Designing a minibinder against a Prevotella pterin diphosphokinase

The site posed a problem of mixed chemistry: nonpolar side chains lay among lysines and arginines on a surface built largely from helices. A binder had to cover the oily groups without stranding the charged ones away from water. The target was 2-amino-4-hydroxy-6-hydroxymethyldihydropteridine diphosphokinase from Prevotella, possibly one domain of it, and the binder was a helical protein of 86 residues. Every structure and change in binding described here was predicted by computation, not measured.

Target sequence: MDKGTRIIVSIGSNFNAKENITLAKRKLAFMLGNDTVFTKEMWTDPIGIESEKFINCICFSTTKHTLSQITKAFKQLEKRCERSKKNDLQNKITLDIDILMYGETKLHIDDWNRDYIKTLMNDYENNKELFIIDKTL

Starting binder: MSKKLSKKEKKEIKEEIKELKEEAKKSSSPESRFFYLEMIFMLMLELNLDSKKFIEIVKEVLKNAPEEERKERLKEVKKKLKILDL

Structure prediction before any mutation:
């Protein structure tokens, strides 16, 4: 009945990227609501560092957990994928998980203006609208 | 079996799972108990999760929880494991 709080999560990786993103998606799908949806994966050029390309993906879901709990869980996810200060200094981003929206609150506001975020958000919205329209026609 | 994890890393993950089980058992709310179980699941994926073993952990953690909570959470966990093909 109560699905919980809406949540939008960005995930990215530029090191062992396909494996790390695949594992992250499985973990998110278990932790978040049964309505979890992932956008397509998109290869993107690094921003602000010199590195291999990123795989980026956006997760849309709900959660019954608090923002504090979700933040703690996501820090643990990054730690388990060997996200570390040492790797970051070598431009190896094994997993980067950011909460873009929790409930009605937007987070990481600067990220919302990035081209790949806009691309993935628009792709999700367009597909959602098309499915809804088809059902009524 | 896993080439990504050393014996030391596997031992650290197993110890973290043990600590999370104790935190879950101490928790007084259904939501907090399940949050810790979800964190345990995510760590067990690193160890090539055995779904039967995870279900045993869920039963262990919820042993003293109200029967309604235990039944609903086990049903939810089994559903999610099936959806994830685990």
């Amino acid at each position: 009945m109560d699905k919980g709080t809406r949540i939008i999560v960005s995930i990215g990786s530029n090191f062992n990227a396909k494996e790390n993103i695949t594992l992250a998606k499985r973990k998110l799908a278990f932790m978040l609501g049964n309505d979890t949806v992932f956008t397509k994966e998109m290869w993107t050029d690094p921003i602000g560092i010199e590195s291999e390309k990123f795989i980026n993906c956006i997760c849309f879901s709900t959660t019954k957990h608090t923002l504090s709990q979700i933040t703690k869980a996501f820090k643990q996810l990054e730690k388990r994928c060997e996200r570390s200060k040492k790797n970051d200094l070598q431009n190896k981003i094994t997993l980067d998980i950011d909460i873009l929206m929790y409930g009605e609150t937007k987070l990481h506001i600067d990220d919302w203006n990035r081209d790949y975020i806009k691309t993935l958000m628009n792709d999700y919205e367009n597909n959602k609208e098309l499915f809804i329209i088809d059902k009524t026609l | 079996m896993s080439k990504k994890l050393s014996k030391k890393e596997k031992k650290e993950i197993k110890e973290e799972i043990k600590e999370l089980k104790e935190e879950a058992k101490k928790s007084s709310s259904p939501e907090s108990r399940f949050f810790y179980l979800e964190m345990i699941f995510m760590l067990m994926l690193e160890l090539n999760l055995d779904s039967k073993k995870f279900i045993e952990i869920v039963k262990e953690v919820l042993k003293n929880a109200p029967e309604e909570e235990r039944k609903e959470r086990l049903k939810e966990v089994k559903k999610k494991l099936k959806i994830l093909d685990l």

The binder's second helix supplied most of the starting interface, facing target Phe30 and Met31 and the nearby Lys27, His65 and Arg80. Substitutions always refer to the binder. Each candidate was compared with the parent sequence, meaning the best design up to that point.

The first candidate carried p.Phe35Tyr, in the second helix, where the phenylalanine had rested against target Met31, His65, Gln69 and Ala73. Predicted affinity was far lower, and no reliable binding arrangement emerged. Tyrosine adds only a hydroxyl, so the pocket may have lacked room or a hydrogen-bonding partner for it.

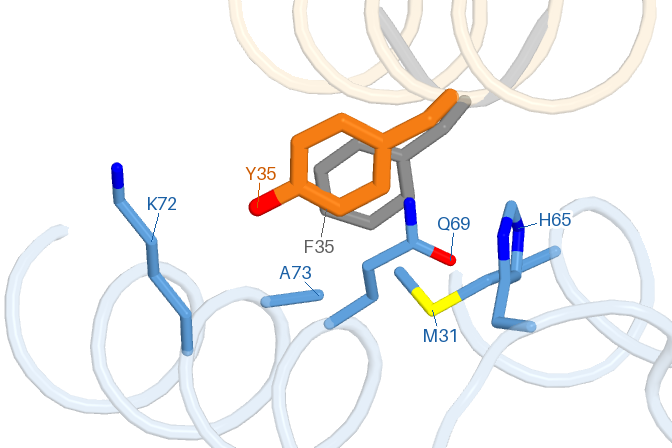
The p.Phe35Tyr substitution near target Met31, His65, Gln69 and Ala73, with the old side chain gray, the new one orange and target residues blue. Here and below, any dashes link polar atoms that lie close in one sampled model; the discussion ignores those that don't recur across predictions.

Next, p.Glu16Ser was paired with p.Glu38Asn. Glu16, in the first helix, had grazed target Gln76 and Arg80, while Glu38, in the second, lay against target Phe30 and Met31 and hydrogen-bonded to His65. The calculation strongly disfavored the pair and gave no dependable complex. Both substitutions removed a negative charge, but their effects could not be separated.

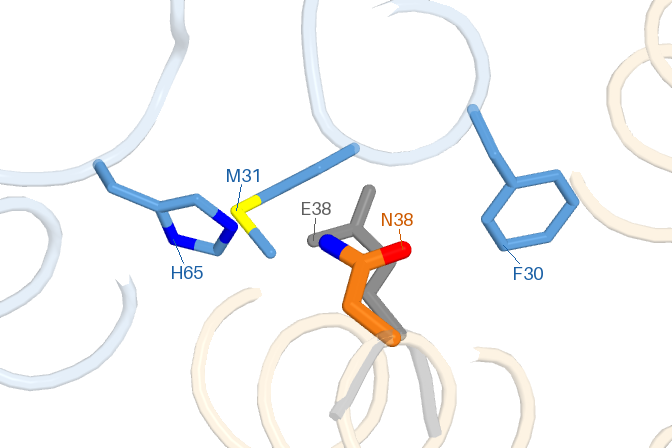
The p.Glu38Asn substitution beside target Phe30, Met31 and His65.

Another candidate combined p.Glu38Trp with p.Lys80Gln. Along with the glutamate's bond to target His65, this involved a fourth-helix lysine that lay on target Phe30 and hydrogen-bonded to the backbone of Phe30 and Leu32. It was predicted to bind much more weakly, and its placement was uncertain. The bulky indole could have crowded the interface, or the shorter, neutral glutamine could have served the backbone carbonyls poorly.

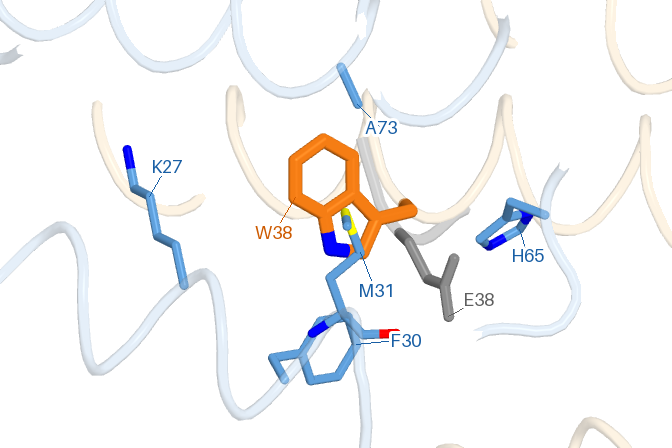
The p.Glu38Trp substitution among target Lys27, Phe30, Met31 and His65.

In p.Phe35Met with p.Glu46Lys, one substitution replaced the ring beside target Met31 and His65, and the other a second-helix glutamate that formed a salt bridge with target Lys27. Predicted binding was greatly reduced, with no trustworthy model of the complex. Putting lysine opposite lysine was a plausible cause, although losing the flat aromatic surface may also have mattered.

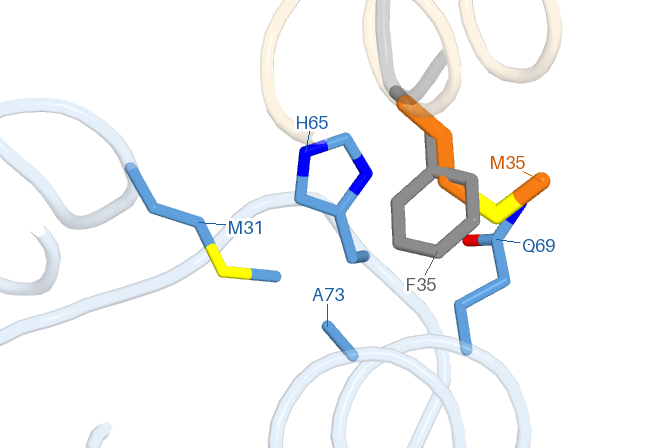
The p.Phe35Met substitution, overlaid on the parent's pose, with target Met31, His65, Gln69 and Ala73.

The substitution p.Phe41Gly removed a second-helix ring that had lain against target Phe30. Predicted affinity was much higher, and this candidate became the parent sequence. Gly41 hardly reached Phe30, and binder Glu38 lost its contact with that ring, but binder Glu46 now packed against target Lys27 and binder Ile83 against target Asn34. Binder Glu9 also no longer sat close to the like charge of target Glu82. Glycine usually destabilizes a helix, so the gain suggested that the phenylalanine had crowded Phe30 and kept the surfaces from settling together.

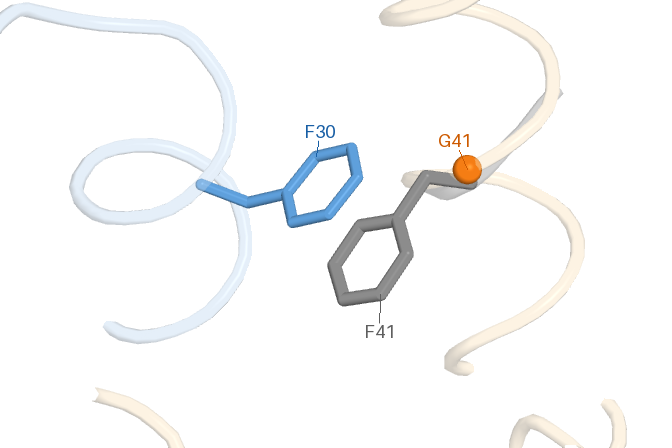
The p.Phe41Gly substitution opposite target Phe30.

On this parent, p.Gly41Lys was tried with p.Lys80Met, changing the glycine that skimmed target Phe30 and the lysine bonded to the target backbone beside it. The candidate was heavily disfavored by the calculation, and no convincing docked structure was found. Lysine may have restored the crowding at position 41, while methionine could not donate the hydrogen bonds at position 80. Either might have been enough.

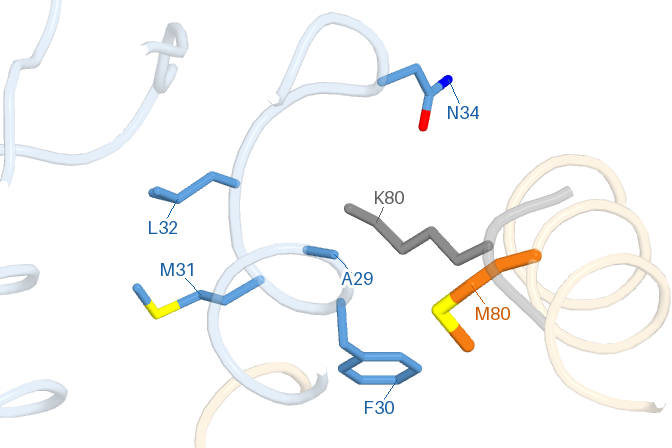
The p.Lys80Met substitution, overlaid on the parent's pose, beside target Ala29, Phe30, Leu32 and Asn34.

The following candidate joined p.Lys4Arg to p.Phe35Tyr. Lys4, in the binder's opening loop, had no lasting target contact, and Phe35 now touched target His65, Gln69, Lys72 and Ala73. Predicted affinity was lower. Arg4 only brushed target Glu19, and Tyr35 kept the ring's neighbors except Lys72. Binder Phe34 gained contact with target His65 as binder Glu38 lost its packing there. The earlier result with tyrosine alone made the hydroxyl the likelier culprit.

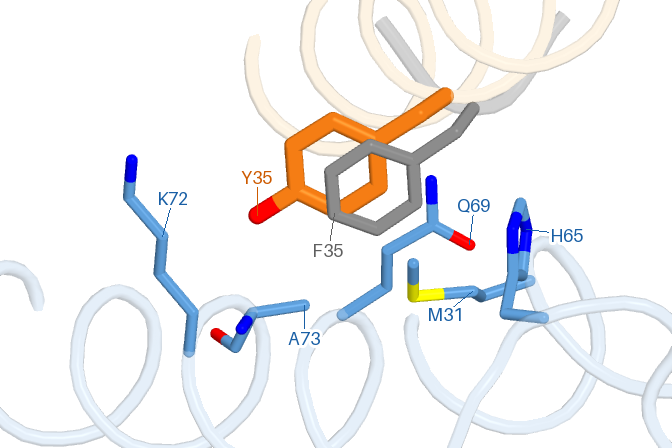
The p.Phe35Tyr substitution among target His65, Gln69, Lys72 and Ala73.

Two second-helix residues changed together in p.Met39Ser with p.Leu45Glu. The methionine had leaned on target Gln76, and the leucine on target Arg26 and Lys27. This candidate was predicted to bind far more weakly and could not be placed with confidence. Glutamate might seem suited to basic neighbors, but arginine and lysine also offer long hydrocarbon stems for packing. Both substitutions gave up nonpolar surface, which probably contributed.

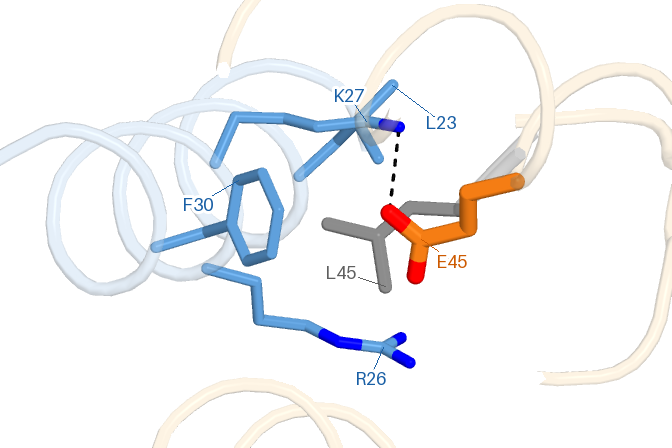
The p.Leu45Glu substitution near target Leu23, Arg26, Lys27 and Phe30.

In the fourth helix, p.Leu84Trp enlarged a residue that touched target Phe30. Predicted binding was essentially unchanged, so the parent was kept. Trp84 still met Phe30 and added a backbone hydrogen bond with target Arg26, but binder Lys80 lost its bond to target Leu32, and binder Glu9 again approached target Glu82. Gains and losses apparently cancelled.

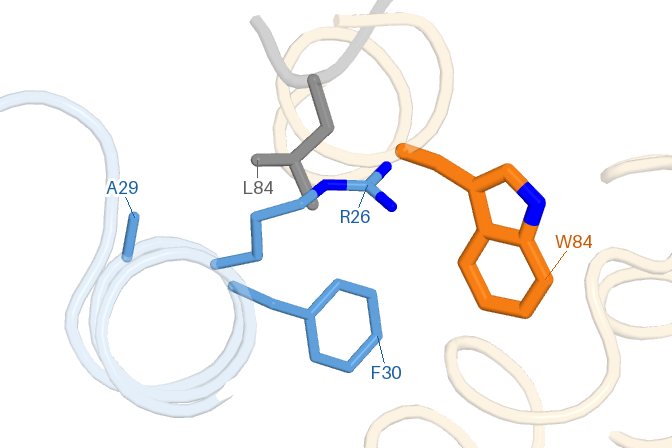
The p.Leu84Trp substitution beside target Arg26, Ala29 and Phe30.

The single substitution p.Leu45Arg replaced the leucine lying along target Arg26 and Lys27. The calculation disfavored it. Arg45 lost that packing and brought its positive charge close to Arg26, while binder Met42 lost touch with target Leu77. Repulsion and poorer packing were both likely contributors, consistent with a preference for an uncharged, nonpolar side chain here.

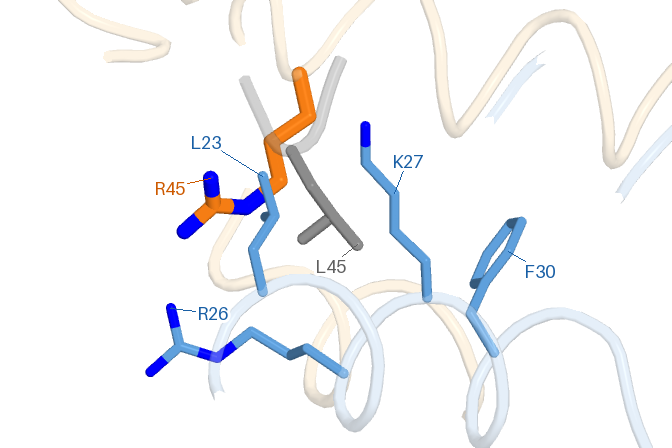
The p.Leu45Arg substitution facing target Arg26, Lys27 and Phe30.

Then came p.Met42Phe with p.Glu46Leu. Met42, in the second helix, had fitted among target Lys27, Met31 and Leu77, and Glu46 now formed salt bridges with target Lys27 and Arg80. Predicted affinity was much lower, and the model offered no credible interface. A rigid ring may not have fitted where flexible methionine did, and leucine could not compensate the positive charges. Their shares of the loss remained unknown.

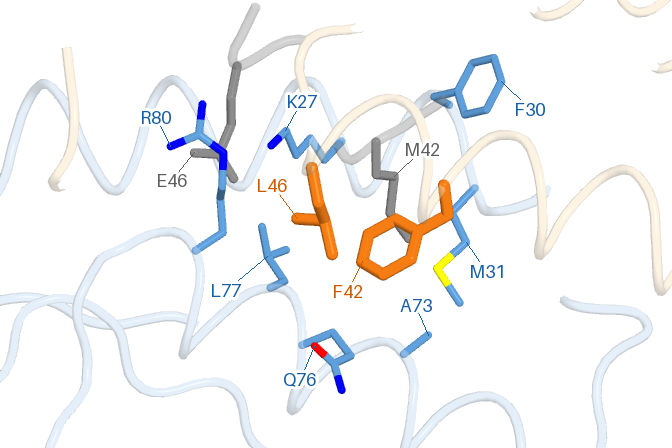
The p.Met42Phe and p.Glu46Leu substitutions among target Lys27, Met31, Leu77 and Arg80.

The pair p.Glu46Gln and p.Lys80Tyr altered the glutamate bridging target Lys27 and Arg80 and the lysine bonded to the backbone of target Phe30 and Leu32. Predicted binding was sharply reduced, leaving the binder's position in doubt. Glutamine preserves glutamate's shape without its charge, so lost salt bridges were one possible explanation. The missing amine at position 80 was another.

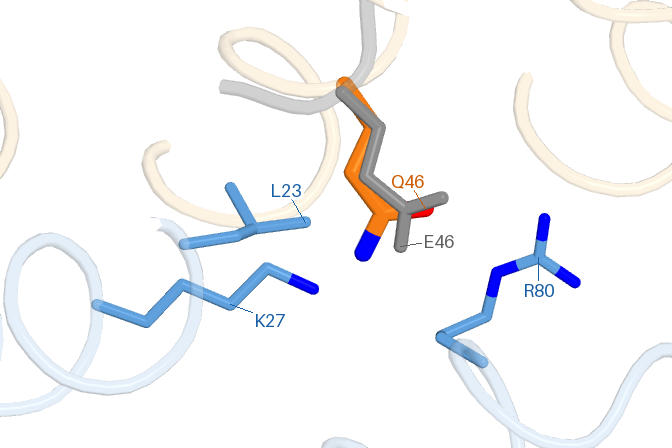
The p.Glu46Gln substitution, overlaid on the parent's pose, with target Leu23, Lys27 and Arg80.

At the margins of the interface, p.Leu5Met was combined with p.Lys79His. Leu5, in the opening loop, had only grazed target Arg83, as had fourth-helix Lys79 with target Asn34. Predicted affinity stayed about level, and neither substitution was retained. Met5 made no persistent contact, whereas His79 packed against Asn34 and hydrogen-bonded to it. Such a peripheral bond may have been worth little more than the bonds to water it replaced.

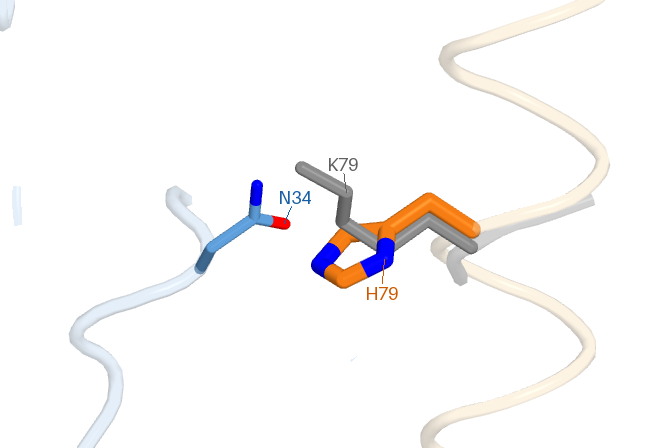
The p.Lys79His substitution next to target Asn34.

A further candidate carried p.Glu9Trp and p.Lys80Tyr. In the parent, first-helix Glu9 formed a salt bridge with target Arg83, and Lys80 held the target backbone around Phe30. Binding was predicted to be far weaker. Trp9 scarcely reached target Arg80, and Tyr80 lay on target Gly33 without the lysine's hydrogen bonds. Aromatic bulk seemingly could not replace these polar interactions. Every candidate lacking Lys80 had fared badly, though each also carried another substitution.

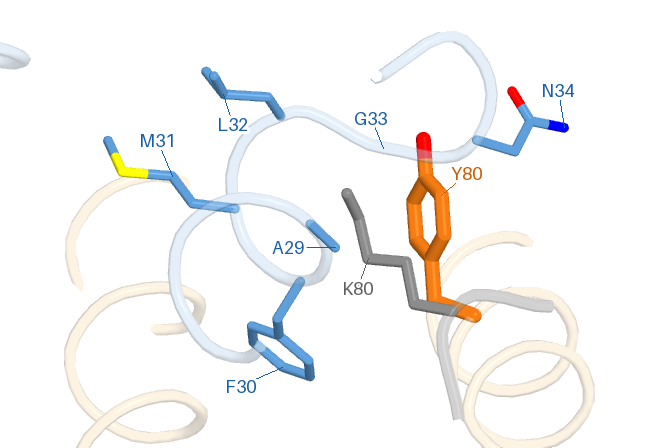
The p.Lys80Tyr substitution beside target Phe30, Leu32, Gly33 and Asn34.

With p.Met39Glu, the methionine resting on target Gln76 was changed alone. Predicted affinity was far lower. Glu39 made no stable target contact, and binder Phe35 and Leu43 lost their packing on target Lys72 and Gln76, respectively. New hydrogen bonds from binder Lys80 to target Ala29 and Asn34 did not compensate. The methionine probably supplied nonpolar packing that supported its neighbors, a role that the serine tried earlier would also have struggled to fill.

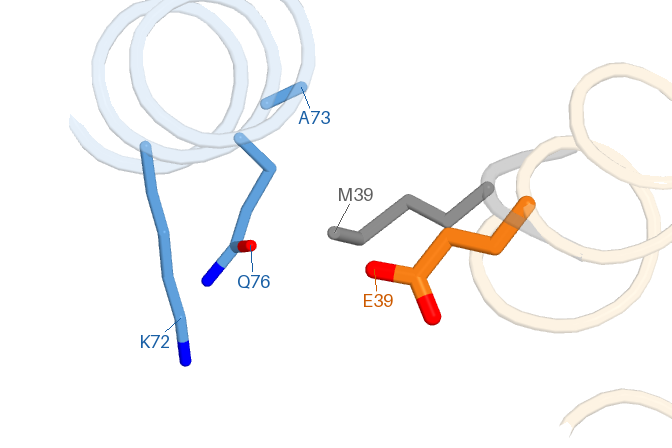
The p.Met39Glu substitution near target Lys72, Ala73 and Gln76.

Next, p.Glu38Ser was paired with p.Phe54Tyr. Glu38 had touched target Met31 and hydrogen-bonded to His65, while Phe54, in the third helix, had met target Phe30. Predicted binding was improved, and this candidate became the parent sequence. Ser38 kept the bond to His65, and Tyr54 stayed against Phe30. Binder Glu16 gained a hydrogen bond to target Gln76, and binder Phe34 and Met39 reached target His65 and Ala73, respectively. Binder Phe35 lost Ala73, and binder Lys80 lost its bond to the Phe30 backbone. Serine may have allowed a closer fit with no charge to bury, but neither substitution was tested alone.

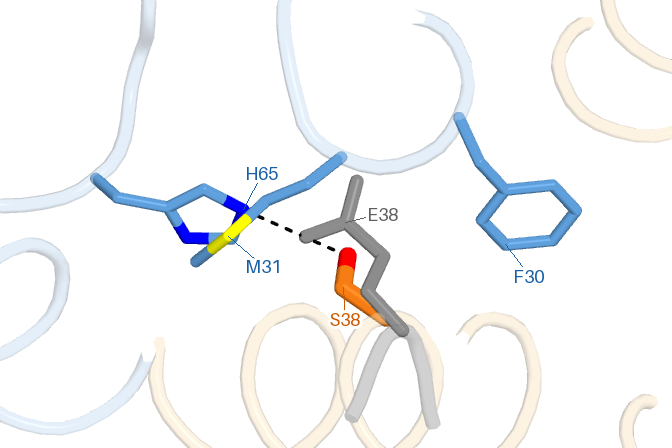
The p.Glu38Ser substitution beside target Phe30, Met31 and His65.

The substitution p.Lys79Asp reversed the charge of a residue that lightly touched target Asn34. Predicted binding was effectively unchanged, and the parent was retained. Asp79 remained at the fringe of Asn34, and a new salt bridge between binder Glu76 and target Lys64 brought no clear benefit. As with histidine, the result suggested a tolerant, exposed position.

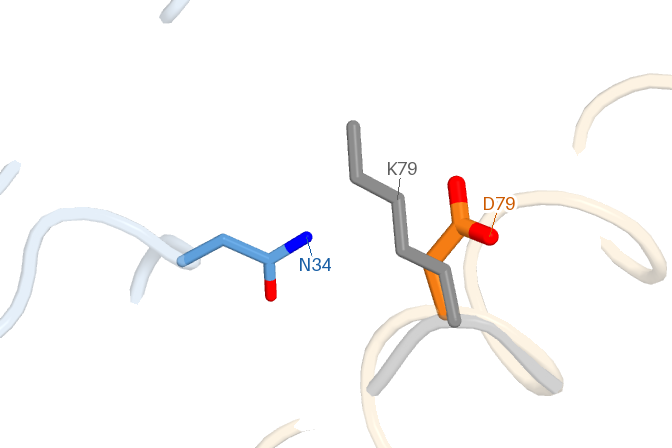
The p.Lys79Asp substitution next to target Asn34.

The best design therefore carried p.Glu38Ser, p.Phe41Gly and p.Phe54Tyr. It was predicted to bind much more tightly than the starting binder, with a confidently modelled interface.

Final binder: MSKKLSKKEKKEIKEEIKELKEEAKKSSSPESRFFYLSMIGMLMLELNLDSKKYIEIVKEVLKNAPEEERKERLKEVKKKLKILDL

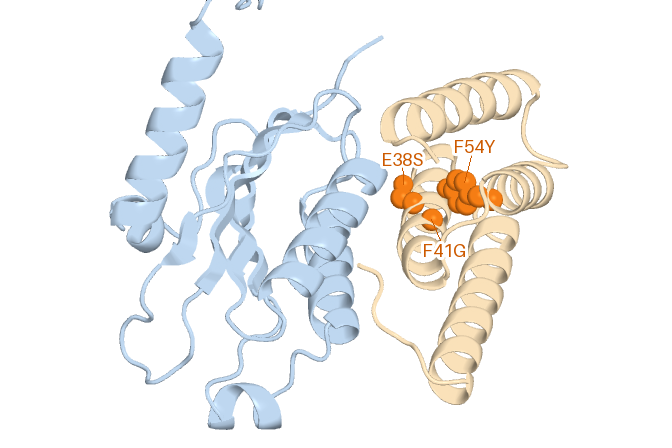
The whole final complex, with the target pale blue, the binder pale orange and the side chains that differ from the start shown as orange spheres.

Overall, the predictions favored a binder that surrounded target Phe30 without crowding it. Binder Leu45, Leu49, Tyr54, Lys80 and Leu84 contacted that ring, while glycine at position 41 left it room. Along the second helix, the calculation preferred nonpolar packing from Phe35 near target Met31 and His65, Met39 against target Ala73 and Gln76, and Leu45 along target Arg26 and Lys27. A hydroxyl at position 35, an acid at 39 and a positive charge at 45 were each disfavored.

The evidence for other positions came from paired substitutions and was less certain. It supported keeping flexible Met42 against target Met31, acidic Glu46 between target Lys27 and Arg80, and the amine of Lys80 at the backbone of target Ala29 and Leu32. It also favored small, polar Ser38 beside target His65, together with Tyr54. Binder position 79 tolerated varied polar side chains and position 84 a larger ring, but the extra contacts there brought no predicted gain.